# Mutating a nanobody against a Furfurilactobacillus cyclophilin-like fold protein

The target was a cyclophilin-like fold protein from Furfurilactobacillus.

Target sequence: MLIMLSDTLTGSANQQSSNSNIVVQIGRQRFKATLNDSVAARNLQRKLPMSVKFCNSPGFEEKIADLKQPLRISGMTAGGNPDVGSIAYWSPDQRLVFYWGNVGYYQGIHIIGHFDGNKFRKTVQHLGPKQTVTIRATK

Starting nanobody, numbered sequentially along the chain: DVQLVESGGGLVQPGGSLRLSCAASESISKIVMMAWYRQGPGEQRELVAVIFIDGSIKYADSVKGRFTISRDNAKNMVYLLMSNLRPEDTAVYYCNRRFRPPWGQGTQVTVSS

Predicted complex (target, then binder):
């Protein structure tokens, strides 16, 4: 079935550009992650590179960072059930969220990506208050 | 921003009960998450209880079975009913959305004989 191969370059490029690889840099460490093809993930990708400050979220196994501008969430589900390594947008407070544990389903969670592998976890869990994280696209 | 004002704290003996109130300056009916936090002397703030817009609730393990969070959207109020209070529950209690400055003044709960 070579229908996609007979398509214009735009068809194949659109599917490949639906997910994008990013690097999350925390201090001297770099962690690969993948954004999904959601409207919020695409909206975030268009704002890269960015630097954001993460802080603790007591009572939840997550780290949170305020975004300067909201992400678009049109057409996304009302909530999500992130797993260890999910990257999400918390729409009620316009926050980027890294999950280092399981928190369950909640309305307002919009999953936009995931860390690759598991090497991120201890570093994310121990992010200090006001620590700056740099996020950039990869080639 | 929603302003949140805590009240209902006081001095109570171990085993006693208190009901804390959180008055919001505007409608809470669209606020996805309301929470109670507490901070003891020299300690960091910790989550006590959360109530979500869909009615789901989370409690810290240390208060589970003793505390009940509720919300009254018509009155723009969030409550924390505390029962079987212990000395370790002594803290300033804060109402907040999701660990989001600015914080209110809080309401002091002191559990002591």
């Amino acid at each position: 079935m070579l229908i996609m191969l007979s398509d214009t370059l735009t068809g194949s490029a659109n599917q490949q550009s639906s997910n994008s690889n990013i690097v999350v840099q925390i201090g001297r460490q770099r962690f690969k992650a993948t954004l999904n093809d959601s409207v919020a993930a695409r909206n975030l990708q268009r704002k890269l590179p960015m630097s954001v400050k993460f802080c603790n979220s007591p009572g939840f196994e997550e780290k949170i960072a305020d975004l300067k501008q909201p992400l678009r969430i049109s057409g996304m589900t009302a909530g999500g059930n992130p797993d260890v390594g999910s990257i999400a947008y918390w729409s009620p407070d316009q926050r980027l969220v890294f999950y280092w544990g399981n928190v369950g389903y909640y309305q307002g969670i919009h999953i936009i990506g995931h860390f690759d592998g598991n090497k991120f976890r201890k570093t994310v869990q121990h992010l200090g208050p006001k620590q700056t994280v740099t996020i950039r696209a990869t080639k | 921003d929603v302003q949140l004002v805590e009240s209902g704290g006081g001095l109570v003996q171990p085993g006693g009960s208190l009901r804390l109130s959180c008055a919001a300056s505007e409608s809470i009916s669209k606020i996805v998450m309301m929470a109670w936090y507490r901070q003891g002397p020299g300690e960091q703030r910790e989550l006590v209880a959360v109530i979500f817009i869909d009615g789901s609730i989370k409690y810290a393990d240390s208060v589970k079975g003793r505390f009940t969070i509720s919300r009254d959207n018509a009155k723009n109020m969030v409550y924390l009913l505390m029962s079987n209070l212990r000395p370790e529950d002594t803290a300033v209690y804060y109402c907040n959305r999701r660990f989001r400055p600015p914080w209110g003044q809080g309401t002091q709960v002191t559990v002591s004989s």

All structures and binding changes here were predicted by computer, not measured in the lab.

## R97H

With R97H in CDR3, the nanobody was predicted to hold the target more tightly. Arg97 had formed a salt bridge with target Asp93, which histidine only grazed, and the pose shifted. Binder Met33 gained packing against target Tyr106, while binder Tyr37 packed against target Pro58 and hydrogen-bonded to its backbone. Binder Lys58 lost its hydrogen bond to target Gly59, and binder Arg98 let go of target Glu62 and Trp90.

The benefit probably came from this rearrangement more than from histidine itself. The variant became the working design.

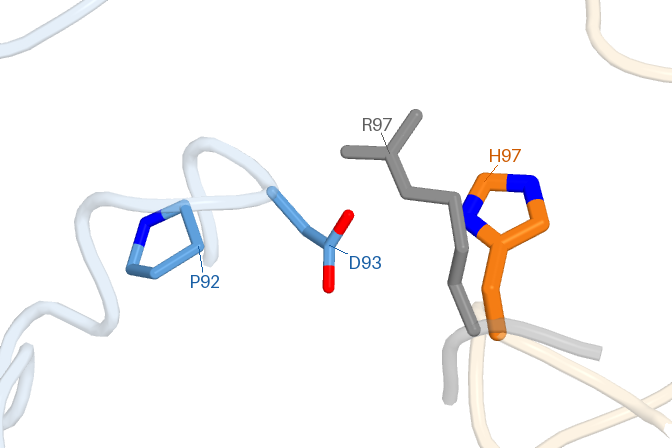
R97H beside target Pro92 and Asp93, with the old side chain in gray, the new one in orange and target residues in blue. Throughout, dashed lines are the polar contacts of just the one model drawn; the discussion ignores those that don't recur across predictions.

## F99H

Predicted binding by the F99H variant trailed that of the working design. Phe99, in CDR3, had rested against target Phe60 and made a backbone hydrogen bond to target Ser57. Histidine kept the packing but lost the bond, and binder Arg98 lost a salt bridge to target Asp66. The smaller, more polar ring may have seated the loop less well, and Phe99 stayed.

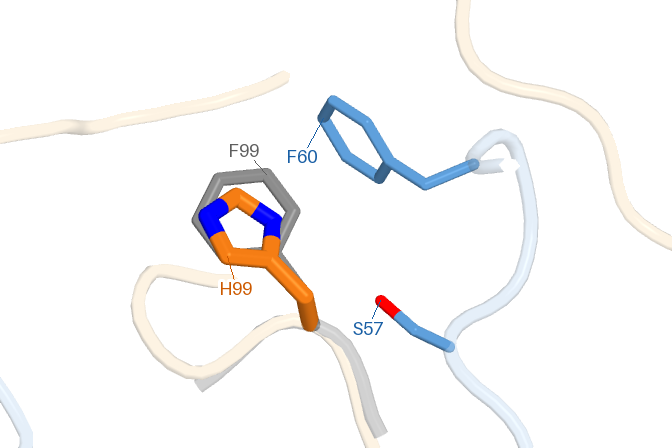
F99H with target Ser57 and Phe60.

## R98K

R98K, also in CDR3, strengthened modelled binding. Arg98 had formed salt bridges with target Asp66 and Asp93, but its positive charge also lay close to that of target Arg95. Lysine kept the Asp93 bridge and a backbone hydrogen bond to Arg95, while shedding both the Asp66 bridge and the like-charge encounter. Relief from repulsion may have outweighed the lost bridge. R98K was carried forward.

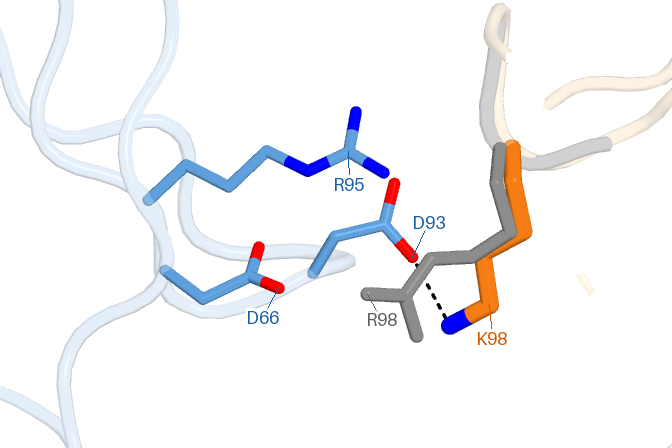
R98K among target Asp66, Asp93 and Arg95.

## K98S

With K98S, the target was expected to be held far more weakly. Lys98 had paired with target Asp93 and bonded through its backbone to target Arg95, whereas the serine variant had no reliable pose. Serine is short and neutral, so losing the salt bridge was a likely cause. Lysine was kept.

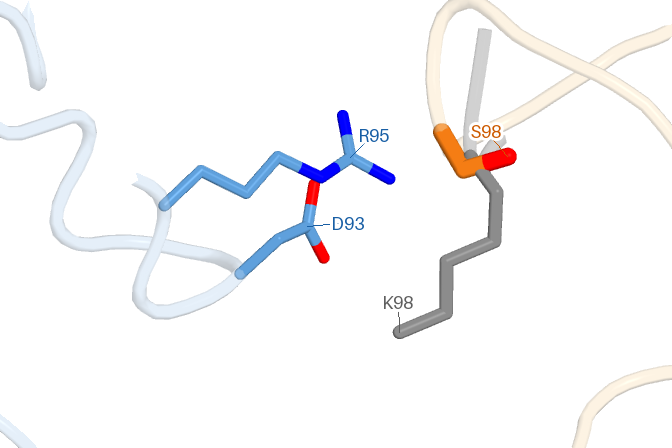
K98S with target Asp93 and Arg95.

## F99P

The F99P variant fell far behind the working design in predicted binding and could not be placed with confidence. Proline has no aromatic ring to lay against target Phe60. It also restricts the backbone and lacks an amide hydrogen, either of which could have disrupted the bond to target Ser57. The mutation was dropped.

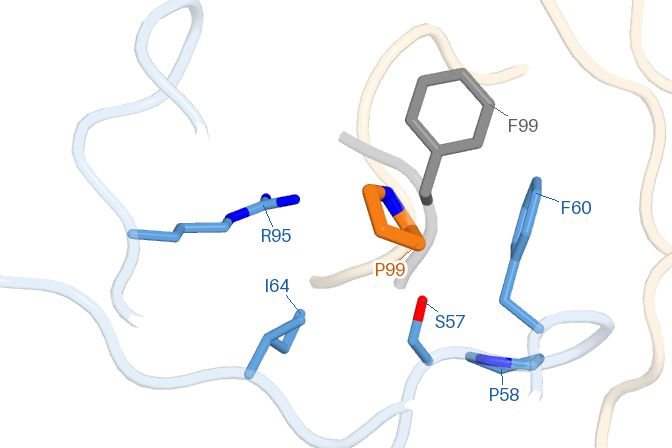
F99P with target Ser57, Pro58, Phe60, Ile64 and Arg95.

## V32K

In CDR1, V32K sharply weakened computed binding. Val32 had nestled against target Pro92, but with lysine no dependable arrangement emerged. A long, charged side chain was probably a poor match for this small nonpolar contact, and valine remained.

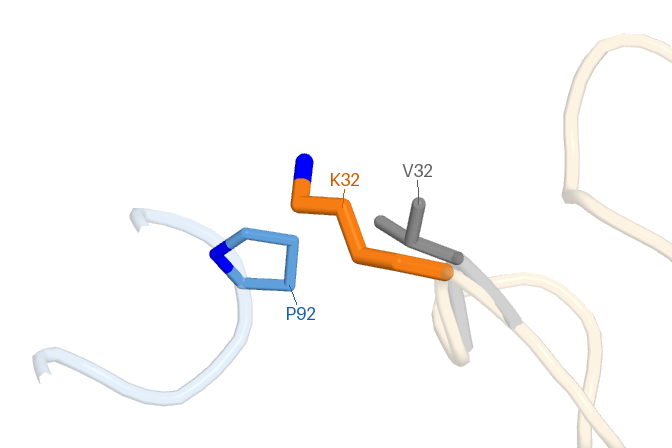
V32K near target Pro92, with the variant laid onto the earlier design's pose.

## D54E

With D54E in CDR2, the target was predicted to be held about as tightly as before. Aspartate and glutamate both just brushed target Gln107, so the extra methylene preserved the charge without adding a useful contact. The working design kept Asp54.

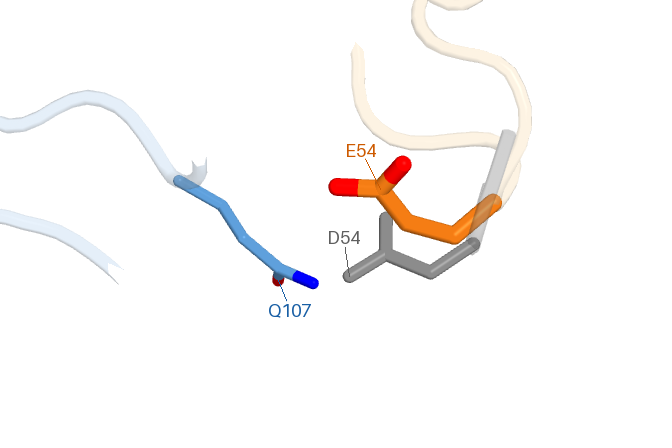
D54E beside target Gln107.

## R100H

Modelled binding by the R100H variant was far below that of the working design. Arg100, in CDR3, had packed against target Ile64 and formed a salt bridge with target Asp66, despite the nearby positive charge of target Arg95. The histidine variant found no convincing pose and was discarded. Shorter and mostly neutral, histidine probably could not replace that bridge.

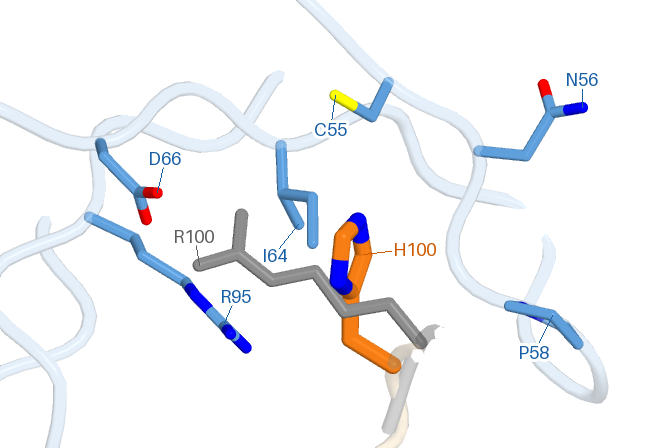
R100H with target residues including Ile64, Asp66 and Arg95.

## R100E

Reversing the charge with R100E also greatly weakened predicted binding, leaving the pose uncertain. Glutamate might in principle have paired with target Arg95, but it put an acid where arginine had met target Asp66. This suggested that pairing with Asp66 mattered more than avoiding Arg95, and arginine stayed.

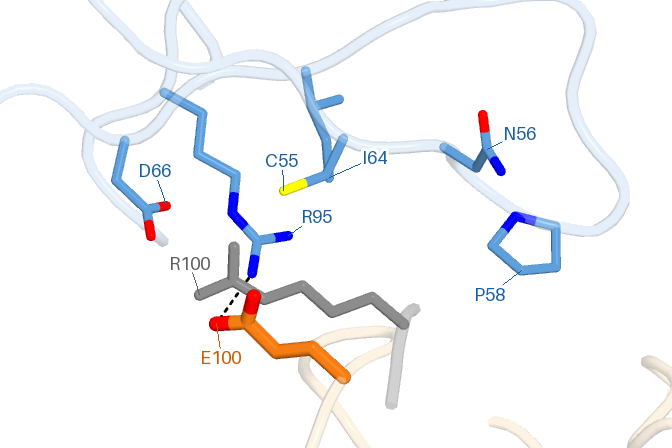
R100E with target residues including Ile64, Asp66 and Arg95.

## F52V

With F52V in CDR2, the nanobody was expected to grip the target more tightly. Both phenylalanine and valine packed against target Tyr106, so the contact did not need a second aromatic ring. The compact valine may have fitted more comfortably, though the contacts alone did not explain the gain. F52V joined the working design.

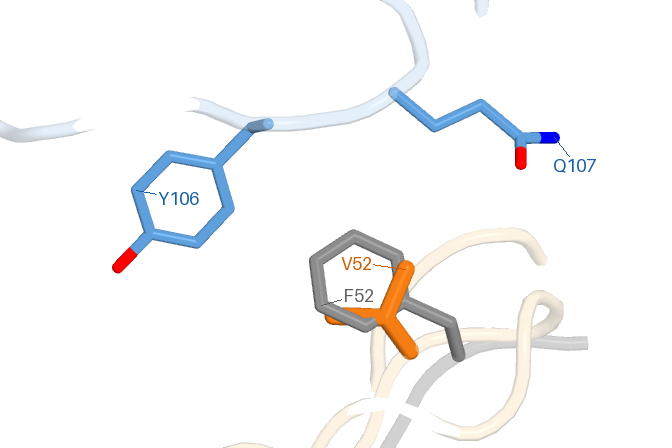
F52V with target Tyr106 and Gln107.

## D54N

The D54N variant bound less well than the working design in the prediction. Asparagine made a hydrogen bond to target Gln107, which Asp54 had hardly reached, so the contacts did not account for the decline. Since glutamate had been tolerated, the negative charge may have been useful here. Aspartate was retained.

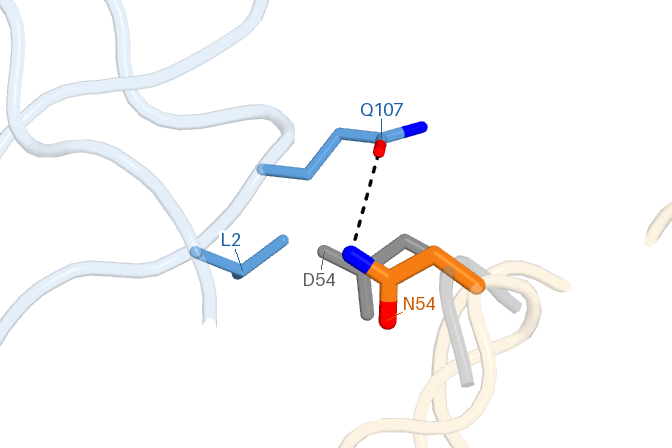
D54N with target Leu2 and Gln107.

## R100S

R100S cut computed binding steeply. In the working design, Arg100 bridged to target Asp66 and packed against target Arg95. Serine removed the like-charge pairing and hydrogen-bonded to Arg95, but lost the salt bridge. That was apparently a poor trade, and it was not adopted.

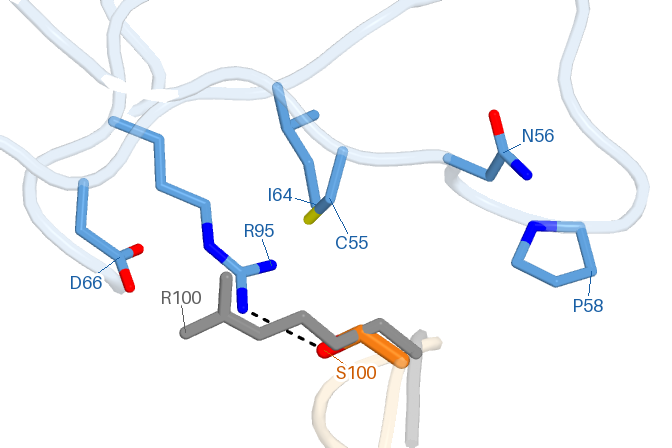
R100S with target residues including Ile64, Asp66 and Arg95.

## V50R

With V50R in CDR2, the predicted hold on the target was much weaker. Val50 had made only glancing contact with target Tyr106, yet the arginine variant had no trustworthy pose. A bulky, charged residue may have crowded the neighboring packing or disturbed the nanobody itself. Valine stayed.

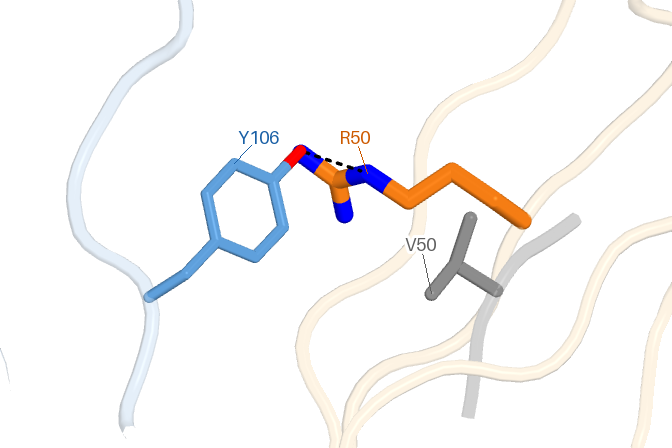
V50R near target Tyr106.

## K98I

Expected binding by the K98I variant lagged far behind the working design. Isoleucine preserved the backbone hydrogen bond to target Arg95 but lost the salt bridge to target Asp93. Together with the serine result, this pointed to a need for a long, positive side chain, so Lys98 remained.

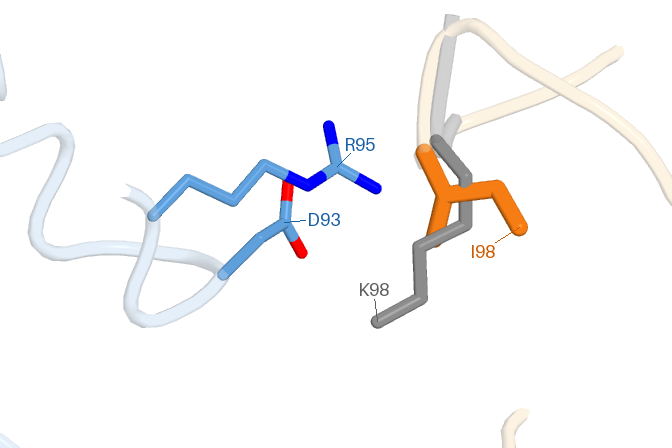
K98I with target Asp93 and Arg95.

## V32Y

V32Y in CDR1 weakened modelled binding. Valine had packed only against target Pro92, whereas tyrosine also reached target Trp90 and Gln107 and hydrogen-bonded to the Gln107 backbone. The extra contacts gave no explanation for the loss, although both larger replacements here had fared worse than valine. The mutation was set aside.

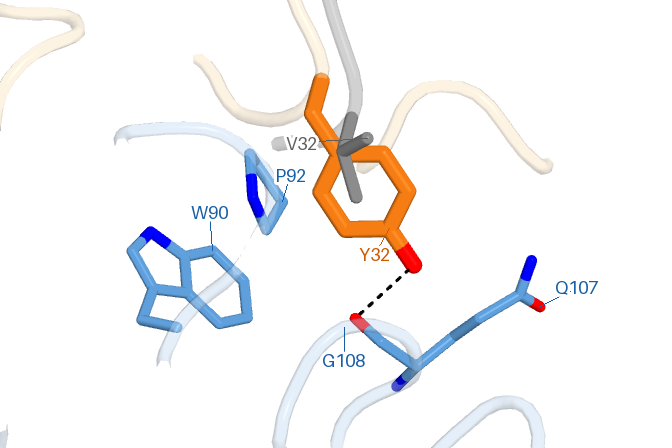
V32Y with target Trp90, Pro92, Gln107 and Gly108.

## I53E

With I53E in CDR2, the target was predicted to be held more weakly. Ile53 had lightly touched target Gln107, and glutamate found no consistent partner. So small a contact change explained little, though exchanging a hydrophobic residue for an acid may have unsettled the loop. Isoleucine was kept.

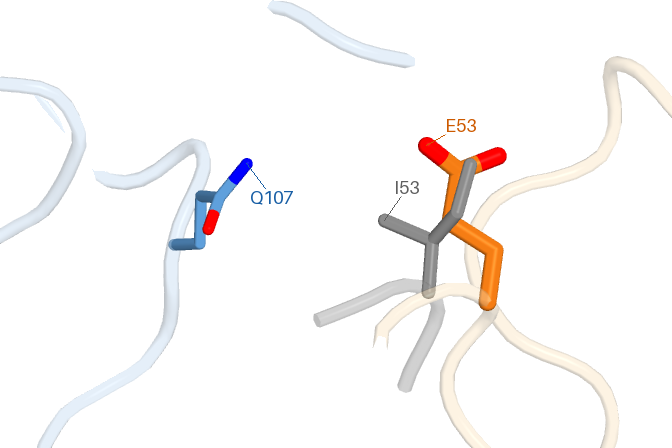
I53E near target Gln107.

## R100Q

The R100Q variant fell well short of the working design, with far weaker predicted binding and no well-defined pose. Glutamine is fairly long and can form hydrogen bonds, but it lacks the charge that paired Arg100 with target Asp66. That again seemed the likeliest cause, and arginine remained.

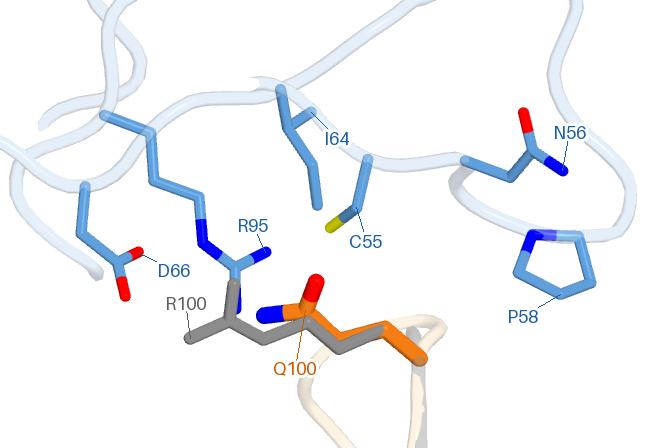
R100Q with target residues including Ile64, Asp66 and Arg95, the variant laid onto the earlier design's pose.

## S56T

S56T in CDR2 strengthened predicted binding. Neither serine nor threonine made lasting contact with the target, but binder Asp54 now packed against target Gln107. Threonine's branched side chain may have helped indirectly by adjusting the loop. The mutation was kept.

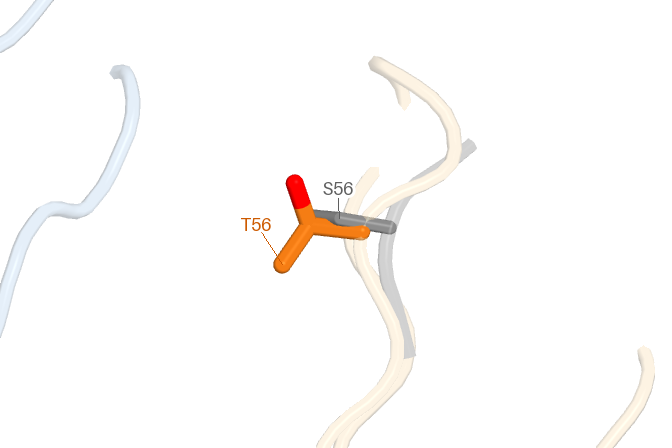
S56T, with no target residue close enough to be drawn.

## The final design and what the target wants

The best design combined F52V, S56T, R97H and R98K. Its predicted binding was far better than that of the starting nanobody, and its interface was modelled with confidence.

Final sequence: DVQLVESGGGLVQPGGSLRLSCAASESISKIVMMAWYRQGPGEQRELVAVIVIDGTIKYADSVKGRFTISRDNAKNMVYLLMSNLRPEDTAVYYCNHKFRPPWGQGTQVTVSS

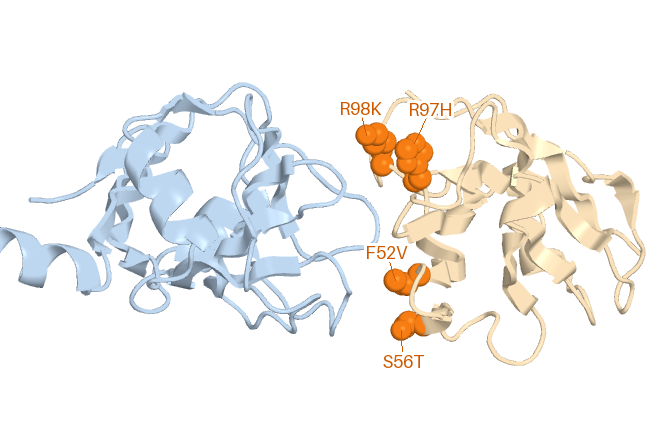
The whole final complex, with the target in pale blue, the binder in pale orange and side chains that differ from the start as orange spheres.

The predictions favored a CDR3 with lysine at 98 to pair with target Asp93, phenylalanine at 99 against target Phe60, and arginine at 100 to pair with target Asp66. Backbone hydrogen bonds to target Ser57 and Arg95 accompanied these contacts. More positive charge was not always preferred, since histidine outdid arginine at 97.

Elsewhere, the models favored compact nonpolar residues: valine at 32 against target Pro92, valine at 52 against target Tyr106, and valine at 50. Isoleucine at 53, an acid at 54 and threonine at 56 suited CDR2. Several positions were never varied but also carried the final interface: binder Met33 on target Trp90 and Tyr106, binder Tyr37 and Leu47 along the target's Pro58–Phe60 loop, and binder Lys58 at target Tyr105 and Tyr106.

The predictions argued against removing the positive charge at 98 or 100, placing histidine or proline at 99, and putting large residues at 32 or 50. They also cautioned against judging a mutation by its new contacts alone, since Tyr32 and Asn54 each added a hydrogen bond while modelled binding fell.